# Mutating a minibinder against leucyl/phenylalanyl-tRNA--protein transferase

The starting design is a 65-residue minibinder with two helices joined by a loop, and it lays its second helix along the target, leucyl/phenylalanyl-tRNA--protein transferase. All structures and binding changes here are computed predictions, not measurements.

Starting design: PTEIEKKMNEIEKNLEKRYSDLIAEIRANGTDAPGADDADDKRLFLIKELAIIRYHKRAYAASQQ

Target: MAAGGDLDPATLLEAYRCGLFPMGLGGGGRGPVGWWSPDPRGVLVPEDVHVSRSLRRAVRRFEVRVDTAFDEVVAGCADPARPGAWITAEVARAYARLHRLGWAHSVEVWCGGELAGGLYGLSIGGLFAAESKFHRVTGASKAAVVALAQLVTADGVRGRLVDVQWRTEHLATLGVREVPRAAYLRSLRAALALPGPPVFEPATSPSGVARPERRTDYDGG

Predicted starting complex, target first:
Amino acid sequence: MAAGGDLDPATLLEAYRCGLFPMGLGGGGRGPVGWWSPDPRGVLVPEDVHVSRSLRRAVRRFEVRVDTAFDEVVAGCADPARPGAWITAEVARAYARLHRLGWAHSVEVWCGGELAGGLYGLSIGGLFAAESKFHRVTGASKAAVVALAQLVTADGVRGRLVDVQWRTEHLATLGVREVPRAAYLRSLRAALALPGPPVFEPATSPSGVARPERRTDYDGG
Amino acid sequence: PTEIEKKMNEIEKNLEKRYSDLIAEIRANGTDAPGADDADDKRLFLIKELAIIRYHKRAYAASQQ
């Protein structure tokens, strides 16, 4: 385990591919960064998302957008008025950079033209590592998770994986499971070999932030 | 136990008490009640804080051997 140093994009991406995520070693996530792999790990198989009757009704009143308000979603997750907010400015800057490079994305839930909640995370092949979520309206964070599951299955590709680090009671009602770390790492390896969901690929992104493209050697290399 | 171990045990016990009280609250009110989203966020925060203190206890114990 490495502690300290910058949260640069190459280090972050490699850590997620290995089943690790950064979390500060101090209280409230402050202090030097540790690299964590929980056992058991909270995961959602997107095909298995459970949508209760009341949630299905609530989702109809929400409008879902992707990547239109990434910084506002991160700020919502970091809001000190929110119970247990722990995202530091350093962590927020690291994910803002990953967003500009095309790796980090926001799934936003809007109601009446106002941001009602959302989540952000990283999309790496068939993995979506859901880093944090927030709500301003009851049910909006659950709606964001349901929307994510629908977005990552919309093209019919099966075997994609959502990492939520730890299962909570709300996440359990949506079909999040706990799996042993070894099983998580096997599923992760398989998911990383899958194509990314089209909604997160550069051709569908309005932001102009580009992921590294598959290189063609037309410059004579 | 050393003074450092005693302090870490105190922190962990406080976090465990808060986690236990919060689980009782969630169970009493259900996941669809007003404030249930906030209670779920508090639970996740406590899970993370417990992971951190337990890491430090293990690291300290290893350093004493």
């Amino acid at each position: 385990m490495a502690a300290g140093g910058d949260l640069d994009p190459a280090t972050l991406l490699e850590a997620y591919r290995c089943g690790l995520f950064p979390m500060g070693l101090g209280g409230g996530g402050r202090g030097p960064v540790g690299w964590w792999s929980p056992d058991p790990r909270g995961v959602l198989v997107p095909e298995d998302v459970h949508v209760s009757r009341s949630l299905r009704r609530a989702v109809r009143r929400f409008e879902v957008r992707v990547d239109t308000a990434f910084d506002e979603v991160v700020a919502g997750c970091a809001d000190p008025a929110r119970p247990g907010a722990w995202i530091t400015a350093e962590v927020a800057r690291a994910y803002a950079r990953l967003h500009r490079l095309g790796w980090a994305h926001s799934v936003e839930v809007w109601c009446g033209g106002e941001l009602a909640g959302g989540l952000y995370g990283l999309s790496i092949g068939g993995l979506f590592a859901a880093e944090s979520k927030f709500h301003r309206v009851t049910g909006a964070s659950k709606a964001a998770v349901v929307a994510l599951a629908q977005l990552v299955t919309a093209d019919g590709v099966r075997g994609r994986l959502v990492d939520v680090q730890w299962r909570t009671e709300h996440l359990a009602t949506l079909g999040v499971r706990e799996v042993p770390r070894a099983a998580y790492l096997r599923s992760l390896r398989a998911a990383l070999a899958l194509p990314g969901p089209p909604v997160f690929e550069p051709a569908t992104s309005p932001s102009g932030v580009a992921r590294p493209e598959r290189r063609t050697d037309y410059d004579g290399g | 136990p050393t003074e450092i171990e005693k302090k870490m045990n105190e922190i962990e016990k406080n976090l465990e008490k808060r986690y236990s009280d919060l689980i009782a609250e969630i169970r009493a009110n259900g996941t669809d009640a007003p404030g249930a989203d906030d209670a779920d966020d508090k639970r996740l925060f406590l899970i993370k804080e417990l992971a951190i203190i337990r890491y430090h206890k293990r690291a300290y114990a290893a350093s004493q051997q």

Early in that helix, binder Asp37, Asp40 and Asp41 meet a polar patch that includes target Arg82, His135, Thr168 and His170. Farther along, binder Leu44, Phe45, Ala51 and Ile52 cover a hydrophobic surface formed by target Met23, Trp36, Trp86 and Trp166. Each variant mutates the binder and is compared with the baseline, the best design so far.

## Asp40→Phe

Asp40→Phe gives a far poorer predicted binder. The aspartate hydrogen-bonds to target Thr168 and the backbone of Glu169 and His170. A bulky phenyl ring cannot replace those bonds, which may be why the variant has no reliable placement.

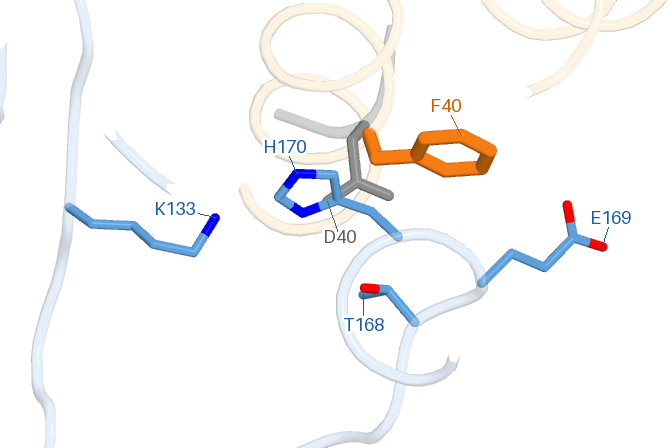
Asp40→Phe, with the old side chain gray, the new one orange, and target Lys133, Thr168, Glu169 and His170 blue. Dashes in these pictures mark polar contacts in a single prediction; only those that persist from model to model count as bonds in the text.

## Asp37→Leu

Asp37→Leu is predicted to diminish binding sharply. The aspartate rests against target His135 and hydrogen-bonds to His170 and the Gly139 backbone. The variant's pose is uncertain, but leucine is similar in size, so lost polarity is the likely cause.

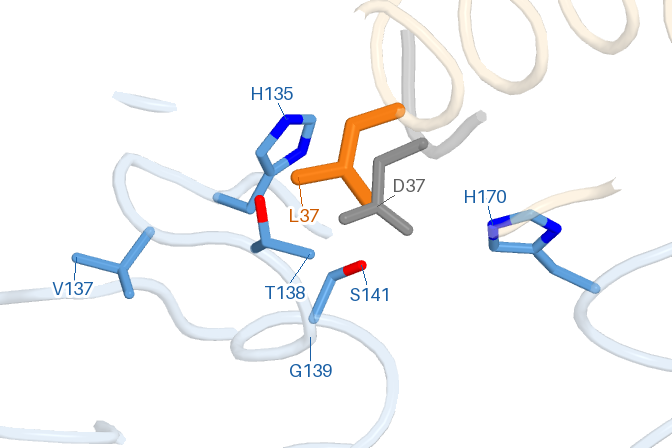
Asp37→Leu, overlaid on the baseline pose near target His135, Gly139 and His170.

## Asp40→Ile

With Asp40→Ile, the design is a much poorer predicted binder, and no dependable complex emerges. Like phenylalanine, isoleucine cannot hydrogen-bond to the target's Thr168–His170 segment, suggesting that the problem goes beyond ring bulk.

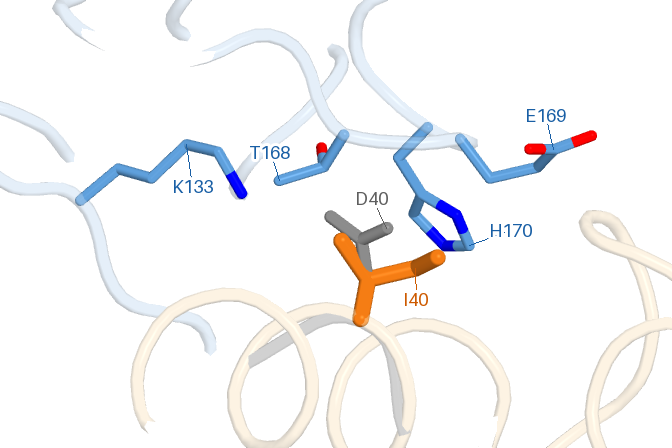
Asp40→Ile, overlaid on the baseline pose near target Thr168, Glu169 and His170.

## Ala51→Lys

Ala51→Lys is predicted to diminish binding greatly. Alanine's methyl group sits against target Trp36. The variant cannot be placed with confidence, but a long, charged side chain plausibly fits badly against this aromatic surface.

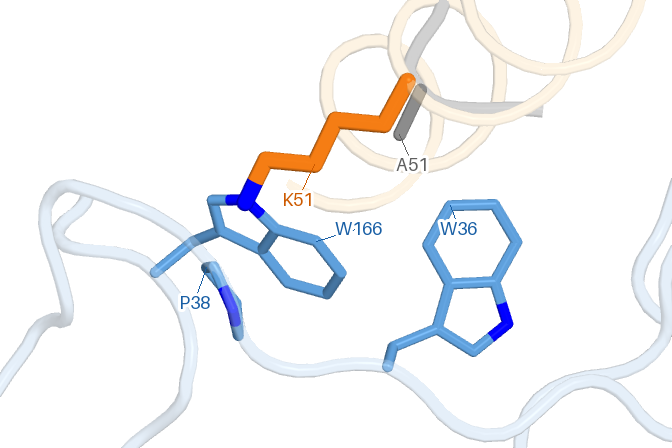
Ala51→Lys, overlaid on the baseline pose near target Trp36, Pro38 and Trp166.

## Ile52→Gln

The Ile52→Gln variant is a far poorer predicted binder. Isoleucine nestles among target Met23, Gly26 and Trp36, where burying a polar amide is probably costly. The new pose is too uncertain to assign contacts.

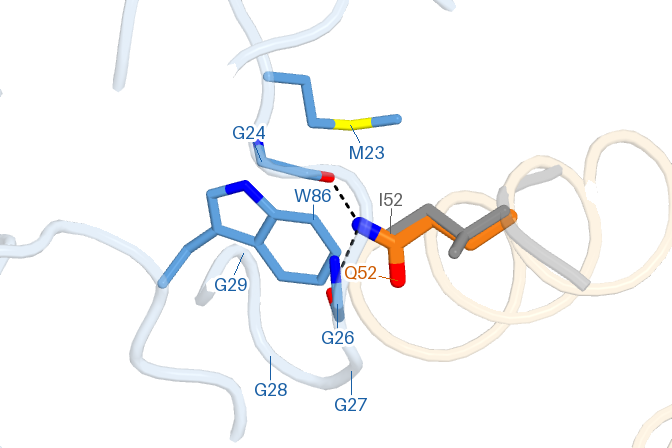
Ile52→Gln beside target Met23, Gly26 and Trp86.

## Asp32→Ser

Asp32→Ser is predicted to diminish binding. This loop aspartate forms a salt bridge with target Lys142, whereas neutral serine finds no lasting partner. Binder Thr31 also loses touch with target Glu169, and binder Asp38 loses its hydrogen bond to target His135, so charge may be only part of the cost.

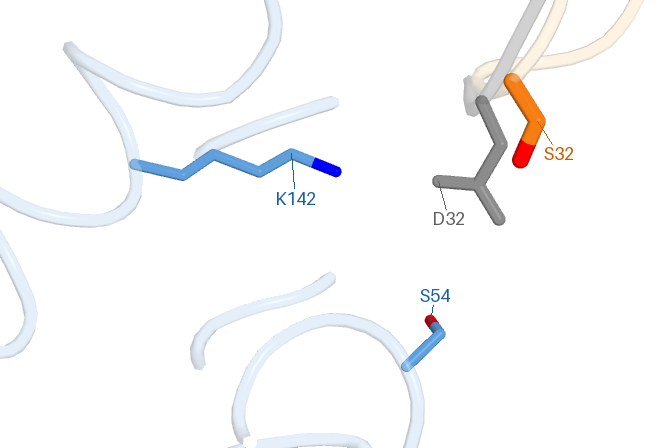
Asp32→Ser with target Ser54 and Lys142.

## Asp40→Glu/Ile47→Trp

Together, Asp40→Glu/Ile47→Trp make a much poorer predicted binder, with no trustworthy pose. Glutamate keeps the charge but may overreach aspartate's hydrogen bonds around target Thr168. Tryptophan may crowd target Trp166, which the isoleucine touches. Either mutation could be responsible.

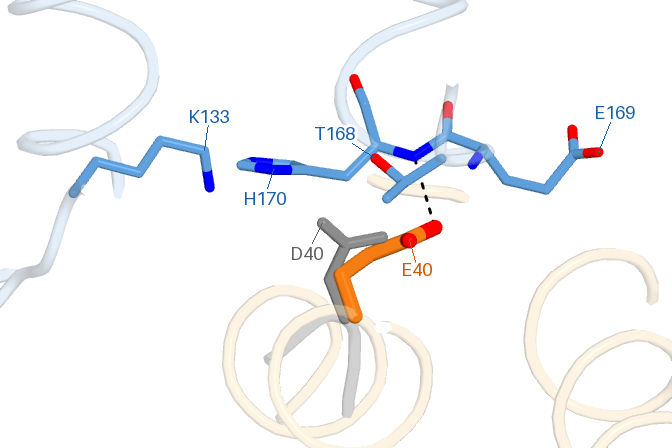
Asp40→Glu with target Lys133, Thr168, Glu169 and His170.

## Ile4→Thr/Asp37→Glu

Ile4→Thr/Asp37→Glu is predicted to boost binding. Glutamate keeps aspartate's contact with target His135 and its bond to the Gly139 backbone. It now hydrogen-bonds to target Ser141 and leans against His170 instead of bonding to it. Binder Thr31 loses contact with target His170, and binder Asp38 its bond to target His135.

Position 4 has no persistent target contact before or after, so the longer acid's reach is the likelier explanation, though no variant isolates it. Both mutations enter the baseline.

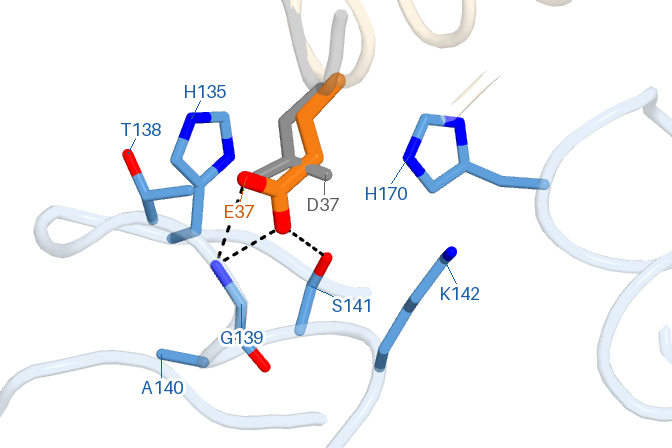
Asp37→Glu among target His135, Gly139, Ser141 and His170.

## Glu37→Ala/Tyr55→Arg

Glu37→Ala/Tyr55→Arg yields a far poorer predicted binder than the new baseline. Alanine cannot make glutamate's hydrogen bonds to target Gly139 and Ser141, while arginine puts a charge where tyrosine covers target Leu25 and Trp36. The pose is unresolved, and the effects cannot be separated.

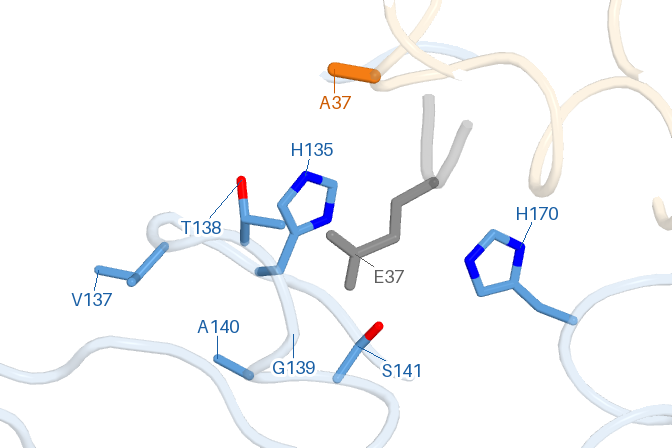
Glu37→Ala, overlaid on the baseline pose near target His135, Gly139, Ser141 and His170.

## Glu49→Leu

Glu49→Leu is predicted to diminish binding severely. Glutamate lies against target Gly27 and Trp86 and hydrogen-bonds to the Gly28 backbone, while leucine retains only the Trp86 contact. The exposed backbone of this glycine-rich loop seems to need a polar partner.

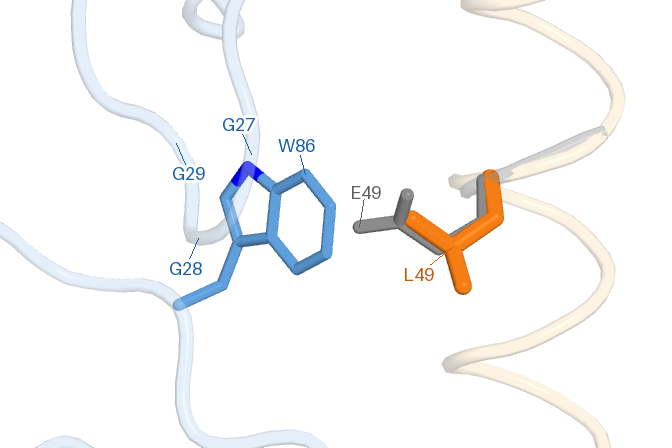
Glu49→Leu beside target Gly27, Gly28, Gly29 and Trp86.

## Ala24→Lys

Ala24→Lys leaves predicted binding about the same and is not kept. Neither side chain steadily engages the target from the first helix. Elsewhere, binder Glu37 gains contacts with target Gly139 and the Ser141 backbone, perhaps offsetting a lost salt bridge between binder Arg27 and target Glu169.

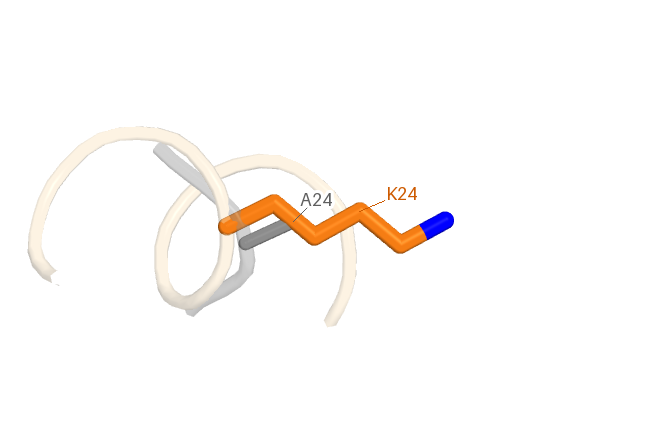
Ala24→Lys, with no target residue near enough to draw.

## Asp41→His

Asp41→His makes a poorer predicted binder. Aspartate forms a salt bridge with target Arg82 and touches Pro83. Histidine still contacts and hydrogen-bonds to Arg82, but probably cannot match the charge pairing. Other contacts shift both ways, and a new salt bridge from binder Asp40 to target Lys133 is evidently not enough to compensate.

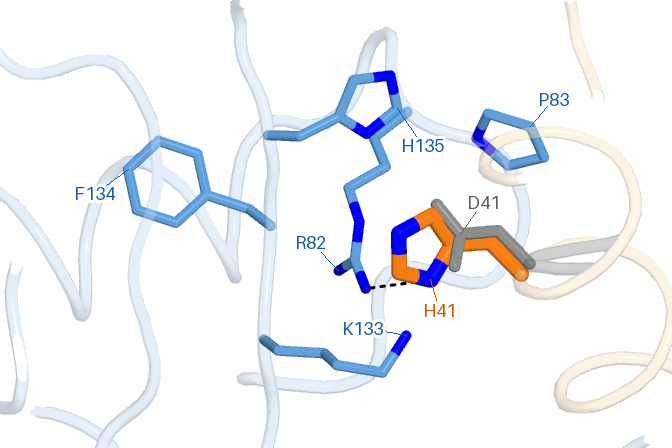
Asp41→His near target Arg82, Pro83 and Lys133.

## Ile52→Ser

Ile52→Ser is predicted to diminish binding greatly. In this baseline, isoleucine fills the space among target Met23, Leu25, Gly26, Trp36 and Trp86, whereas serine offers just a hydrogen bond to the Leu25 backbone. Taken with the glutamine result, this points to a need for hydrophobic bulk.

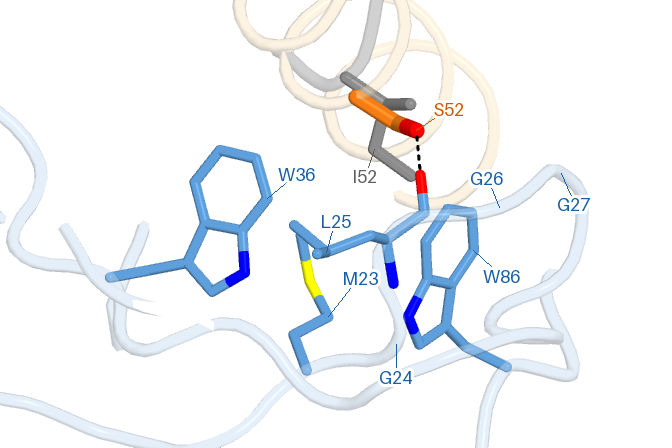
Ile52→Ser among target Met23, Leu25, Gly26, Trp36 and Trp86.

## Asp38→Ser/Ala51→Thr

The Asp38→Ser/Ala51→Thr variant is a poorer predicted binder. Aspartate rests on target Pro83, while serine only grazes Pro83 and His135. Threonine preserves alanine's contact with target Trp36 but brings a hydroxyl to a hydrophobic surface. Either change may contribute.

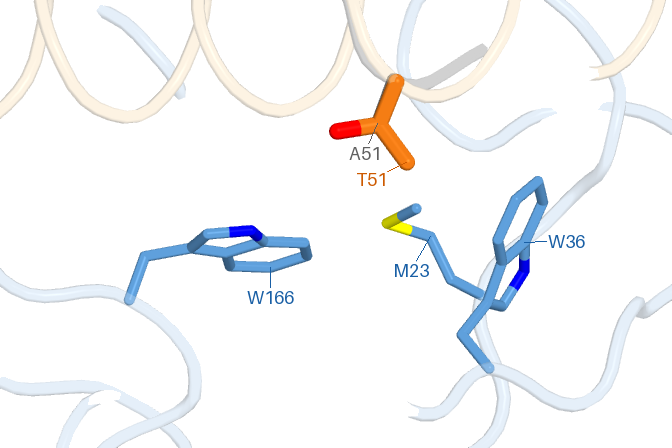
Ala51→Thr with target Met23, Trp36 and Trp166.

## Phe45→Trp/His56→Leu

Phe45→Trp/His56→Leu is predicted to diminish binding. Tryptophan covers target Gly84 and Trp86 as phenylalanine does, gaining no new partner. Leucine gives up histidine's hydrogen bond to the target Leu25 backbone, and binder Glu49 slips off target Gly27. A looser hold on that loop is a plausible cause, though neither mutation is tested alone.

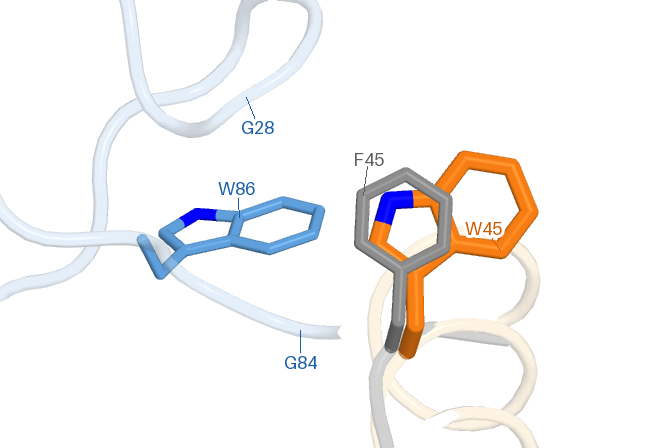
Phe45→Trp beside target Gly28, Gly84 and Trp86.

## Asp32→Trp/Ala51→Met

With Asp32→Trp/Ala51→Met, the design is a poorer predicted binder. Aspartate only brushes target Lys142 in this baseline, and tryptophan makes no stable contact. Methionine keeps alanine's contact with target Trp36 and also reaches Trp166. Among other shifts, binder Arg43 loses its salt bridge to target Glu169. These mixed changes do not single out a cause.

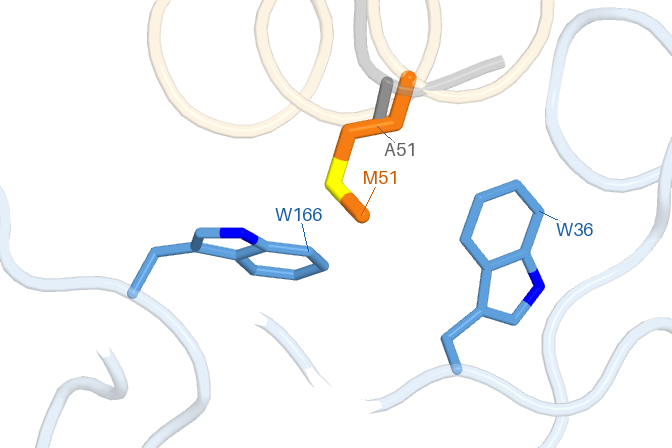
Ala51→Met with target Trp36 and Trp166.

## Arg43→Glu

Arg43→Glu is predicted to boost binding greatly and joins the baseline. Arginine forms a salt bridge with target Glu169. Glutamate instead lies against target Thr168 and Glu169 and hydrogen-bonds to the Glu169 backbone, despite bringing like charges together.

Elsewhere, binder Ile23 gains contact with target Glu169, binder Glu37 meets target Gly139 more closely, and the binder Thr31 backbone bonds to target Lys142, while some other contacts lapse. Charge alone would suggest the opposite outcome, so the backbone bond and the adjusted fit may outweigh the repulsion.

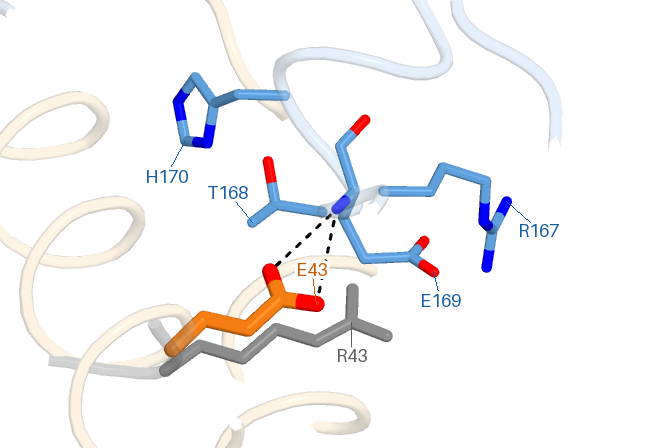
Arg43→Glu beside target Arg167, Thr168, Glu169 and His170.

## Ile4→Thr/Asp37→Glu/Arg43→Glu

The best design overall carries Ile4→Thr/Asp37→Glu/Arg43→Glu. It is a far better predicted binder than the starting design, and its interface is modelled with confidence.

Final design: PTETEKKMNEIEKNLEKRYSDLIAEIRANGTDAPGAEDADDKELFLIKELAIIRYHKRAYAASQQ

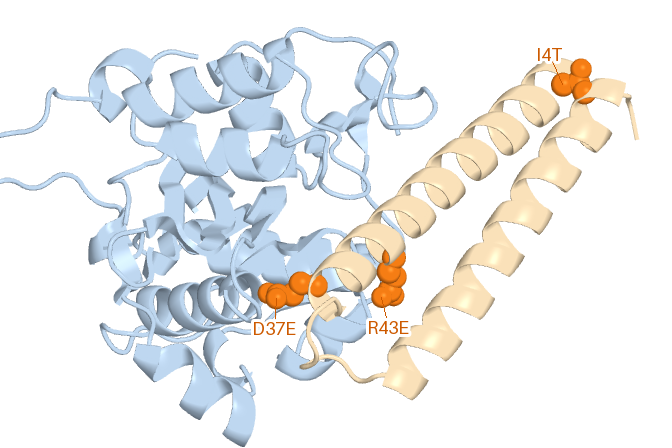
The whole final complex, with the target pale blue, the binder pale orange, and the side chains of binder Thr4, Glu37 and Glu43 as orange spheres.

## What this target wants from a binder

At the polar patch, the predictions favor acidic side chains, several of which hydrogen-bond to target backbone. Binder Glu37 reaches the target's Gly139–Lys142 segment, binder Asp40 engages target Thr168 and Lys133, and binder Asp41 pairs with target Arg82. At binder position 43, glutamate is favored over arginine even beside target Glu169. In the binder loop, Asp32 is preferred near target Lys142.

Along the target's tryptophan-rich surface, the predictions favor hydrophobic bulk at binder Ile52 and apparently a small side chain at Ala51. Binder Glu49 supplies a polar link to the target's glycine-rich loop. Binder Phe45, Ile47, Tyr55 and His56 also look worth keeping, though the evidence comes only from paired mutations.

The predictions argue most strongly against nonpolar replacements at binder positions 37, 40 and 49, polar ones at 52, and lysine at 51.